# Designing a minibinder for a YgjP-like metallopeptidase domain

This site on a bacterial YgjP-like metallopeptidase domain-containing protein mixes greasy side chains with charged ones. A binder has to cover the former without stripping water from the latter and leaving them unpaired. Our starting point has 68 residues and four helices.

Target sequence: MAWALRLRVNPKIIRVQEMRRKWGSCSSSGIVTLALDLMEQDDSFQDYVIVHELLHLRFPTHGKMFKALMTAHVPGWRKHDINR

Starting binder: MNKHFKLAKKIYKPVPGEGLEAFKKSIINGFKELKKKGEPVTEEDIKPYFKDNPESYKLFKEALKEAQ

The two are predicted to dock like this:
Amino acid sequence: MAWALRLRVNPKIIRVQEMRRKWGSCSSSGIVTLALDLMEQDDSFQDYVIVHELLHLRFPTHGKMFKALMTAHVPGWRKHDINR
Amino acid sequence: MNKHFKLAKKIYKPVPGEGLEAFKKSIINGFKELKKKGEPVTEEDIKPYFKDNPESYKLFKEALKEAQ
């Protein structure tokens, strides 16, 4: 399942560009940005970053709702870090 | 976009998919896992995100009830 459909979110724009501090970001206006070199990382880490940013479209903070959905869709997600 | 098509495919590429019931089951499981870790979700955690979406609110409330 494509992640946007699976999580039932609707990003306005997906951008891929150079990012030095984070692997991804999500703006309050619905723009999801992914680091250019994320495509060189393994599939599980790509999924982690994508799900992390897509969930911010609905849950802006890392509160319990964000954590619940991350746990459900990316088991073991706490081992990963969005920061570089 | 052309040279980063692989990442876009993970987001938008249709695959054999999960329906609404599978999404609800995933929410139930996530709520149960947080409860096991001492971080139980409450209705007050859910309410702010669904002010304008009563169908989603109902779905998450039902998932919360089943996760008890």

Every structure and every effect on binding described here comes from computation, not experiment. Each round mutates the reference, meaning the best binder so far, and mutations carry forward only when the variant replaces it. Target residues are always labelled as such; all others are the binder's.

## Helix 2 and the surrounding positions

Round 1 combines G30A and E39K. G30 grazes target A68 and A72, while loop residue E39 forms a salt bridge with target R78. The model suggests that the variant may well bind far less avidly. It has no reliable placement on the target. Repulsion between lysine and arginine could contribute, but the two mutations cannot be separated.

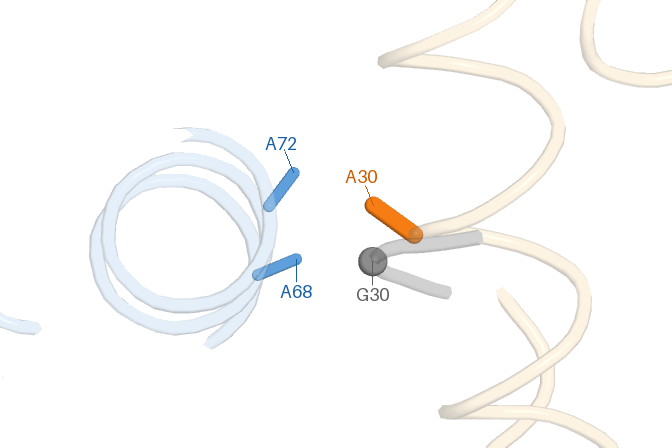
G30A beside target A68 and A72, with the old side chain gray, the new one orange and target residues blue. These views use one predicted model apiece and draw its polar contacts as dashes; the discussion ignores those that don't recur across predictions.

Round 2 tries K6N and F23Y. K6, in helix 1, skims target M39, D43 and Q46; F23 rests on target L7 and R8. The variant is predicted to be on par with the reference, which stays. N6 meets target M39 and Y23 keeps target R8, but lost contacts at L20 and S26 may offset any gain.

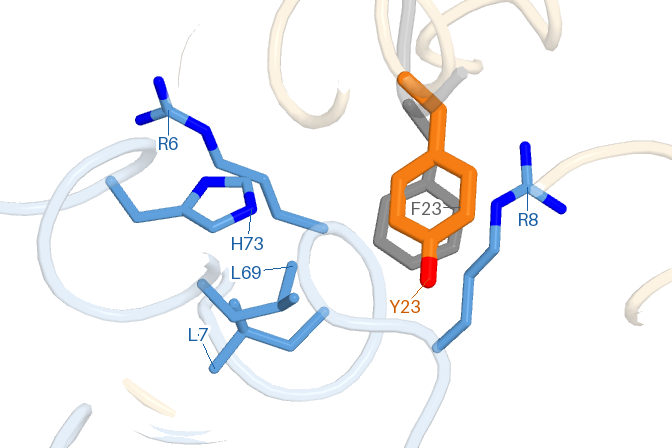
F23Y near target L7, R8 and H73.

Round 3 pairs G19S with F23A. G19 brushes target R8, which F23 contacts along with target L7. The computed result is a gain in affinity, making this the reference. Neither new residue holds a steady contact, yet I11 reaches target L54 and the Y49 backbone hydrogen-bonds to target R58. Removing the ring may let the binder settle differently.

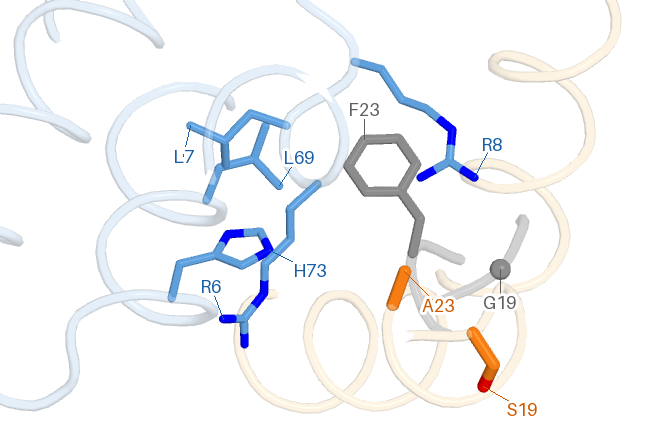
F23A and G19S near target R6, L7 and R8.

Round 4 makes P14L, V15E, E18V and F60I. P14 and V15 lie by target A2, E18 pairs with target R6, and F60, in helix 4, contacts target M65 and L69. The variant is modelled as a much worse binder, with no dependable bound structure. Losing both a salt bridge and aromatic packing is a plausible cause.

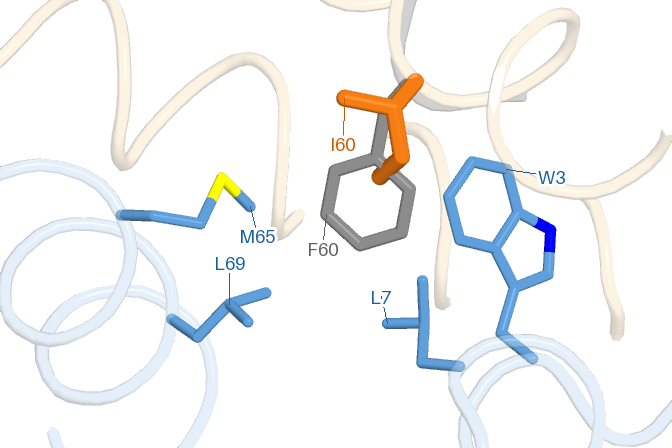
F60I near target M65 and L69.

Round 5 combines H4K and G30A. H4, in helix 1, lies against target V16 and hydrogen-bonds to its backbone; G30 grazes target A68, T71 and A72. The pair yields a binder expected to grip far less firmly, and its placement is uncertain. Suspicion falls on G30A, shared with round 1, although it is never tested alone.

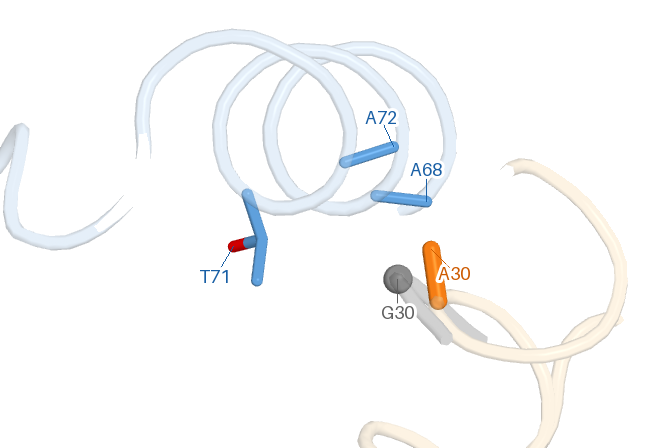
G30A facing target A68, T71 and A72.

## Helices 4 and 2

Round 6 tests L59F alone, where the helix 4 leucine rests on target R8. The predicted effect on binding is an improvement, and F59 joins the reference. It keeps that contact, while V41 gains one with target K64. A flat ring probably offers the arginine a broader surface than leucine does.

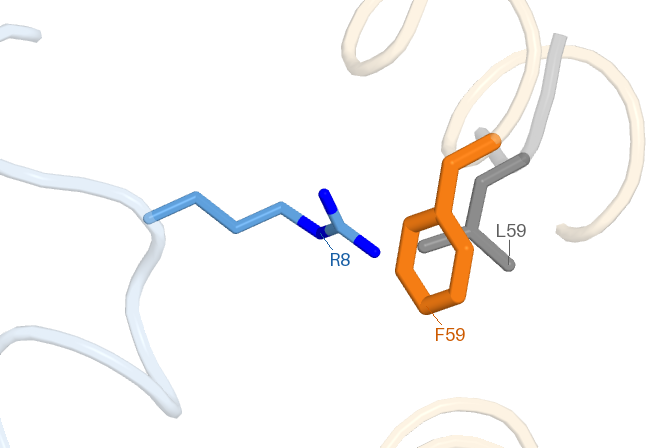
L59F beside target R8.

Round 7 brings K9E and G30Q. K9, in helix 1, has no lasting partner, and G30 only skims target A68, T71 and A72. By prediction, this binder may well bind more avidly, and it becomes the reference. E9 brushes target M1, while Q30 lies against the residues glycine skimmed. Glutamine may bridge a gap to that helix, though the fit also shifts: L20 and I27 gain contacts as F31 loses its own.

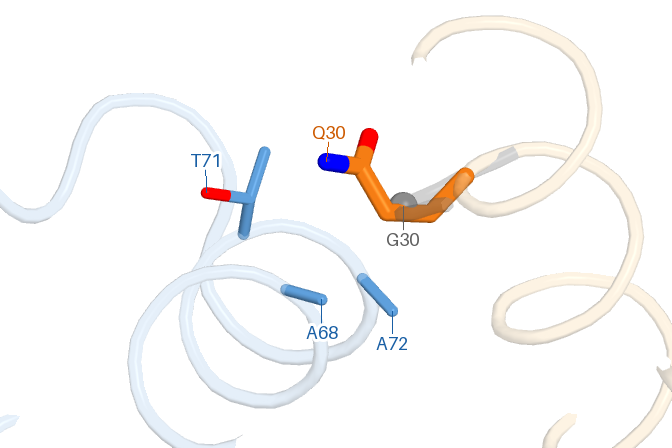
G30Q facing target A68, T71 and A72.

Round 8 tries L20F and L34F in helix 2. L20 sits on target L5 and R6, and L34 just reaches target A68. The variant is computed to be inferior to the reference. F34 adds packing around target K64, but F20 loses target R6, and the E39 backbone loses its hydrogen bond to target K64. The rings may disturb how the helix sits.

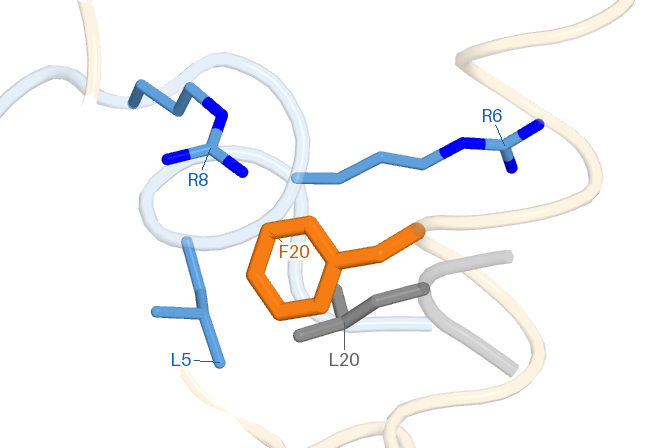
L20F near target L5, R6 and R8.

## The loops and helix 1

Round 9 makes F50Y and S56I. Loop residue F50 contacts target R58 and F59; S56, in helix 4, grazes target R8. The calculation gives a large loss in affinity and no trustworthy complex. A bulky nonpolar group at position 56 may suit this arginine-rich area poorly.

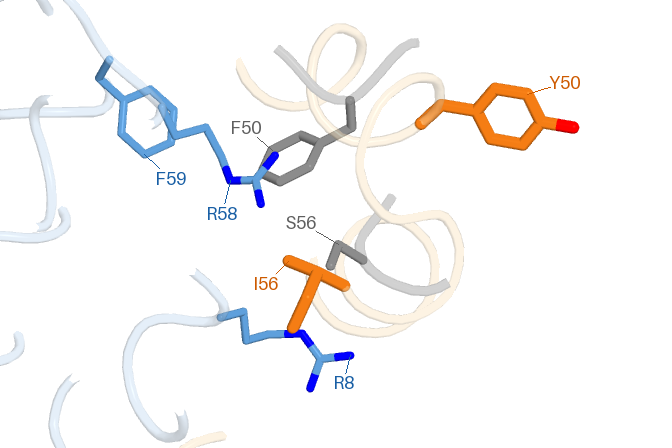
F50Y and S56I, laid onto the earlier design's pose, near target R8, R58 and F59.

Round 10 tests K13F, at a loop lysine in light contact with target M1 and A2. The variant is predicted to be a worse binder than the reference. F13 merely brushes target A2, and the E39 backbone bond to target K64 disappears. The ring apparently finds no pocket to fill.

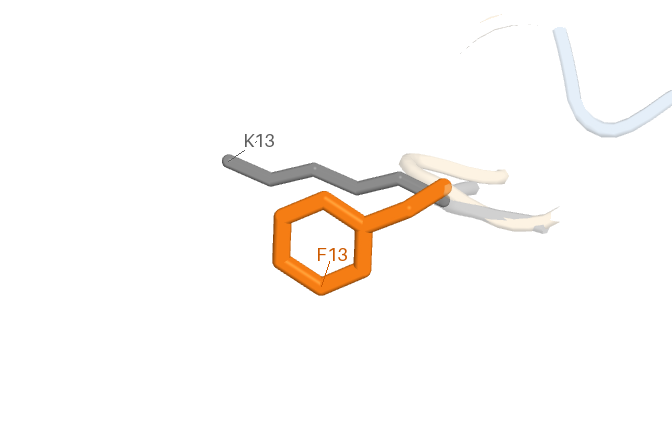
K13F, with no target residue close enough to draw.

Round 11 combines L7V, Y12M, N53Y and S56F. L7 nestles among target V16, L34, L38 and M39, and Y12 covers target P11 and I14. N53 and S56 skim target R58 and R8, respectively. The resulting binder grips far less firmly in the model. V7 loses target L38 and M12 loses target P11, although both new rings reach target R58. Thinner packing along helix 1 may outweigh those additions.

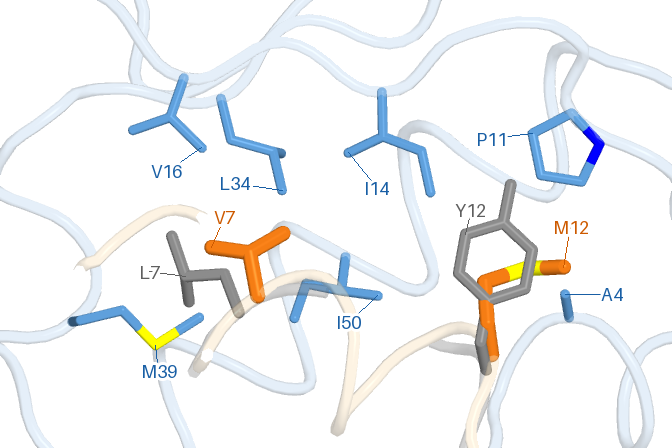
L7V and Y12M near target P11, I14, V16 and M39.

Round 12 introduces H4K, L34M, F50Y and N53D. H4 contacts target V16, L34 grazes target A68, F50 rests on target R58 and F59, and N53 brushes target R58. The modelled effect is improved binding, so all four carry forward. K4 adds target L36, M34 lies on target K64 and A68, Y50 keeps its partners, and D53 forms a salt bridge with target R58. That charge pair is a likely contributor. H4K and F50Y are tolerated here, which suggests their companions caused the earlier losses.

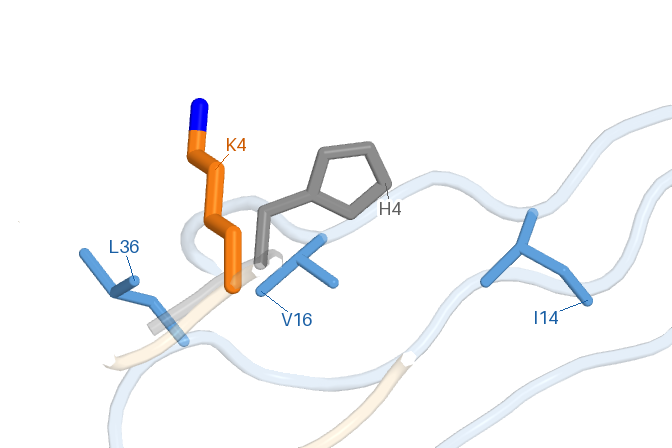
H4K near target I14, V16 and L36.

## The first loop and the middle of helix 2

Round 13 pairs K13G with S26L. K13 skims target M1 and A2, and S26 sits against target A72. The binder is expected to bind much as before, so the reference stays. G13 only brushes target A2, and L26 target A72 and H73, so the extra bulk seems to buy nothing.

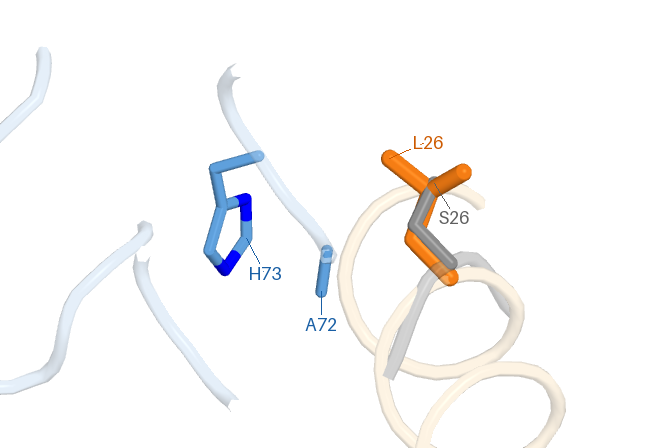
S26L beside target A72 and H73.

Round 14 makes F5E, K13G, S26A and E33K. F5 and E33 lack steady partners, while K13 and S26 sit as just described. The variant is predicted to be superior to the reference and replaces it. E5 and K33 remain unengaged, A26 keeps target A72, and V15 gains target L5 and R6. Glycine may free the loop, but it also appears in the neutral round 13, so the contacts leave the cause unclear.

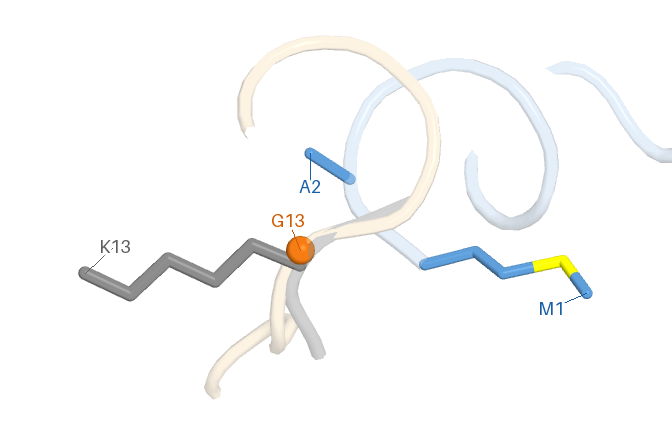
K13G near target M1 and A2.

Round 15 tries V15I and A26S. V15 contacts target A2, L5 and R6, and A26 contacts target A72. Computed affinity is essentially unchanged, and neither mutation is kept. I15 loses target L5, S26 retains target A72, and new packing by Y12 and A23 perhaps compensates.

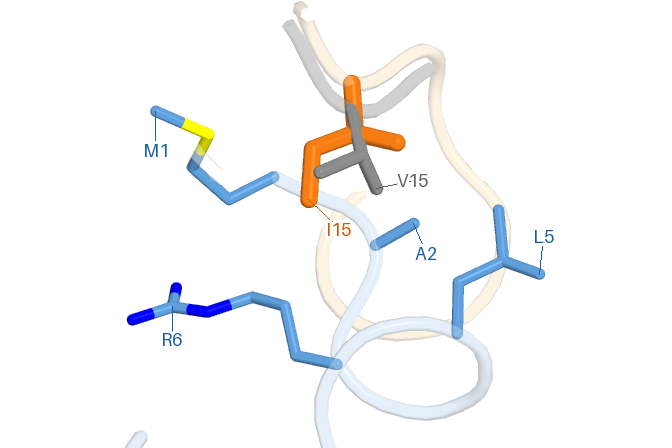
V15I near target A2, L5 and R6.

## Helix 1 and the loops flanking helix 3

Round 16 combines I11V and D52E. I11 lies against target I14, I50 and L54, with backbone hydrogen bonds to target W3 and A4; D52 pairs with target R58. The variant is modelled as a worse binder. The backbone bonds and salt bridge survive, but V11 no longer reaches target I50, and Y49 loses its backbone bond to target R58. Either the shorter valine or the longer acid could be responsible.

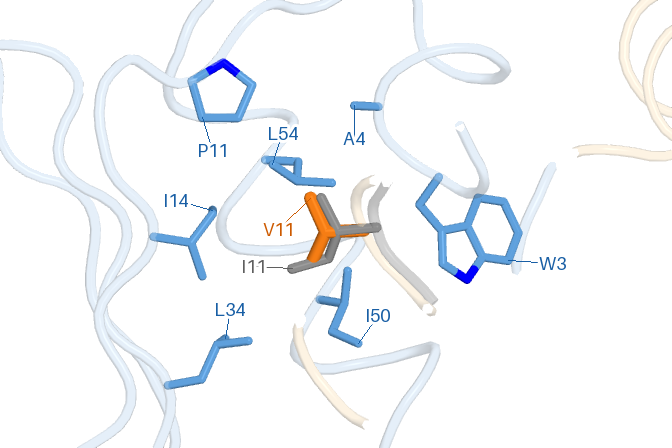
I11V among target I14, I50 and L54.

Round 17 tests K4R, where lysine rests on target V16. It yields a binder predicted to grip about as firmly, so K4 stays. R4 adds a hydrogen bond to the backbone of target V16, which may simply replace one made with water.

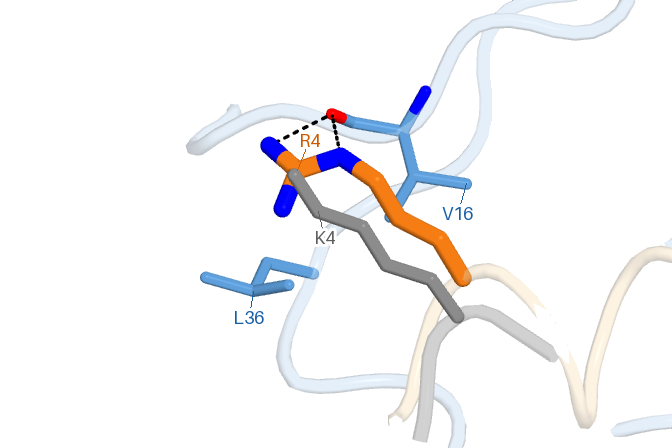
K4R beside target V16 and L36.

Round 18 tests E39Q, at a glutamate that now only grazes target K64. The computed effect on binding is neutral, and E39 stays. Q39 makes the same glancing contact, suggesting that the negative charge matters little in this arrangement.

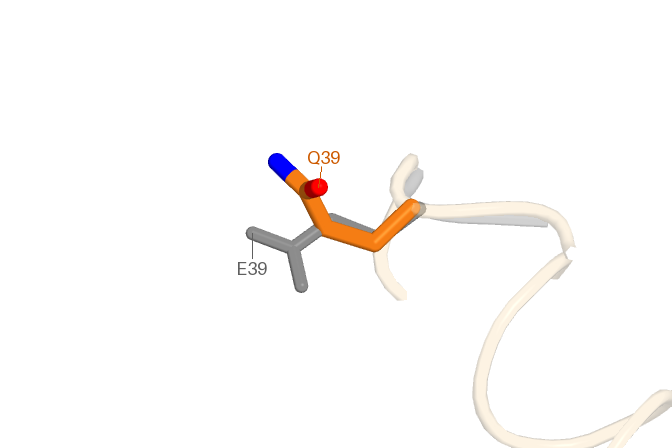
E39Q, with no target residue close enough to draw.

## The whole interface

The best design comes from round 14 and is predicted to bind far better than the start. It carries H4K, F5E, K9E, K13G, G19S, F23A, S26A, G30Q, E33K, L34M, F50Y, N53D and L59F.

Final binder: MNKKEKLAEKIYGPVPGESLEAAKKAIINQFKKMKKKGEPVTEEDIKPYYKDDPESYKFFKEALKEAQ

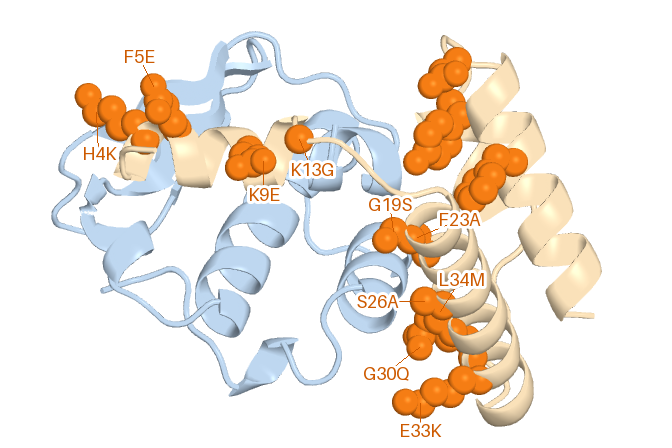
The final complex, with the target pale blue, the binder pale orange and side chains that differ from the start as orange spheres.

The predictions favor full-sized hydrophobic side chains at binder positions 7, 11 and 12, covering the patch around target I14, V16 and I50. Beside them, K10 pairs with target D43 and D47, and the backbone at 10 and 11 bonds to the target's N-terminal segment. Along helix 2, they favor a small residue at 23, leucine at 20, and long, flexible side chains at 30 and 34 reaching toward target A68. The target's arginines are best met by aromatics at 49 and 50 and acids at 52 and 53 for target R58, and by serine at 56 and phenylalanine at 59 for target R8.

The predictions disfavor phenylalanine at 13, along with variants that trim 7, 11 or 60, put alanine at 30, or add bulk at 56. Apart from the phenylalanines at 13 and 59, these preferences rest on grouped mutations or modelled contacts, so they remain tentative.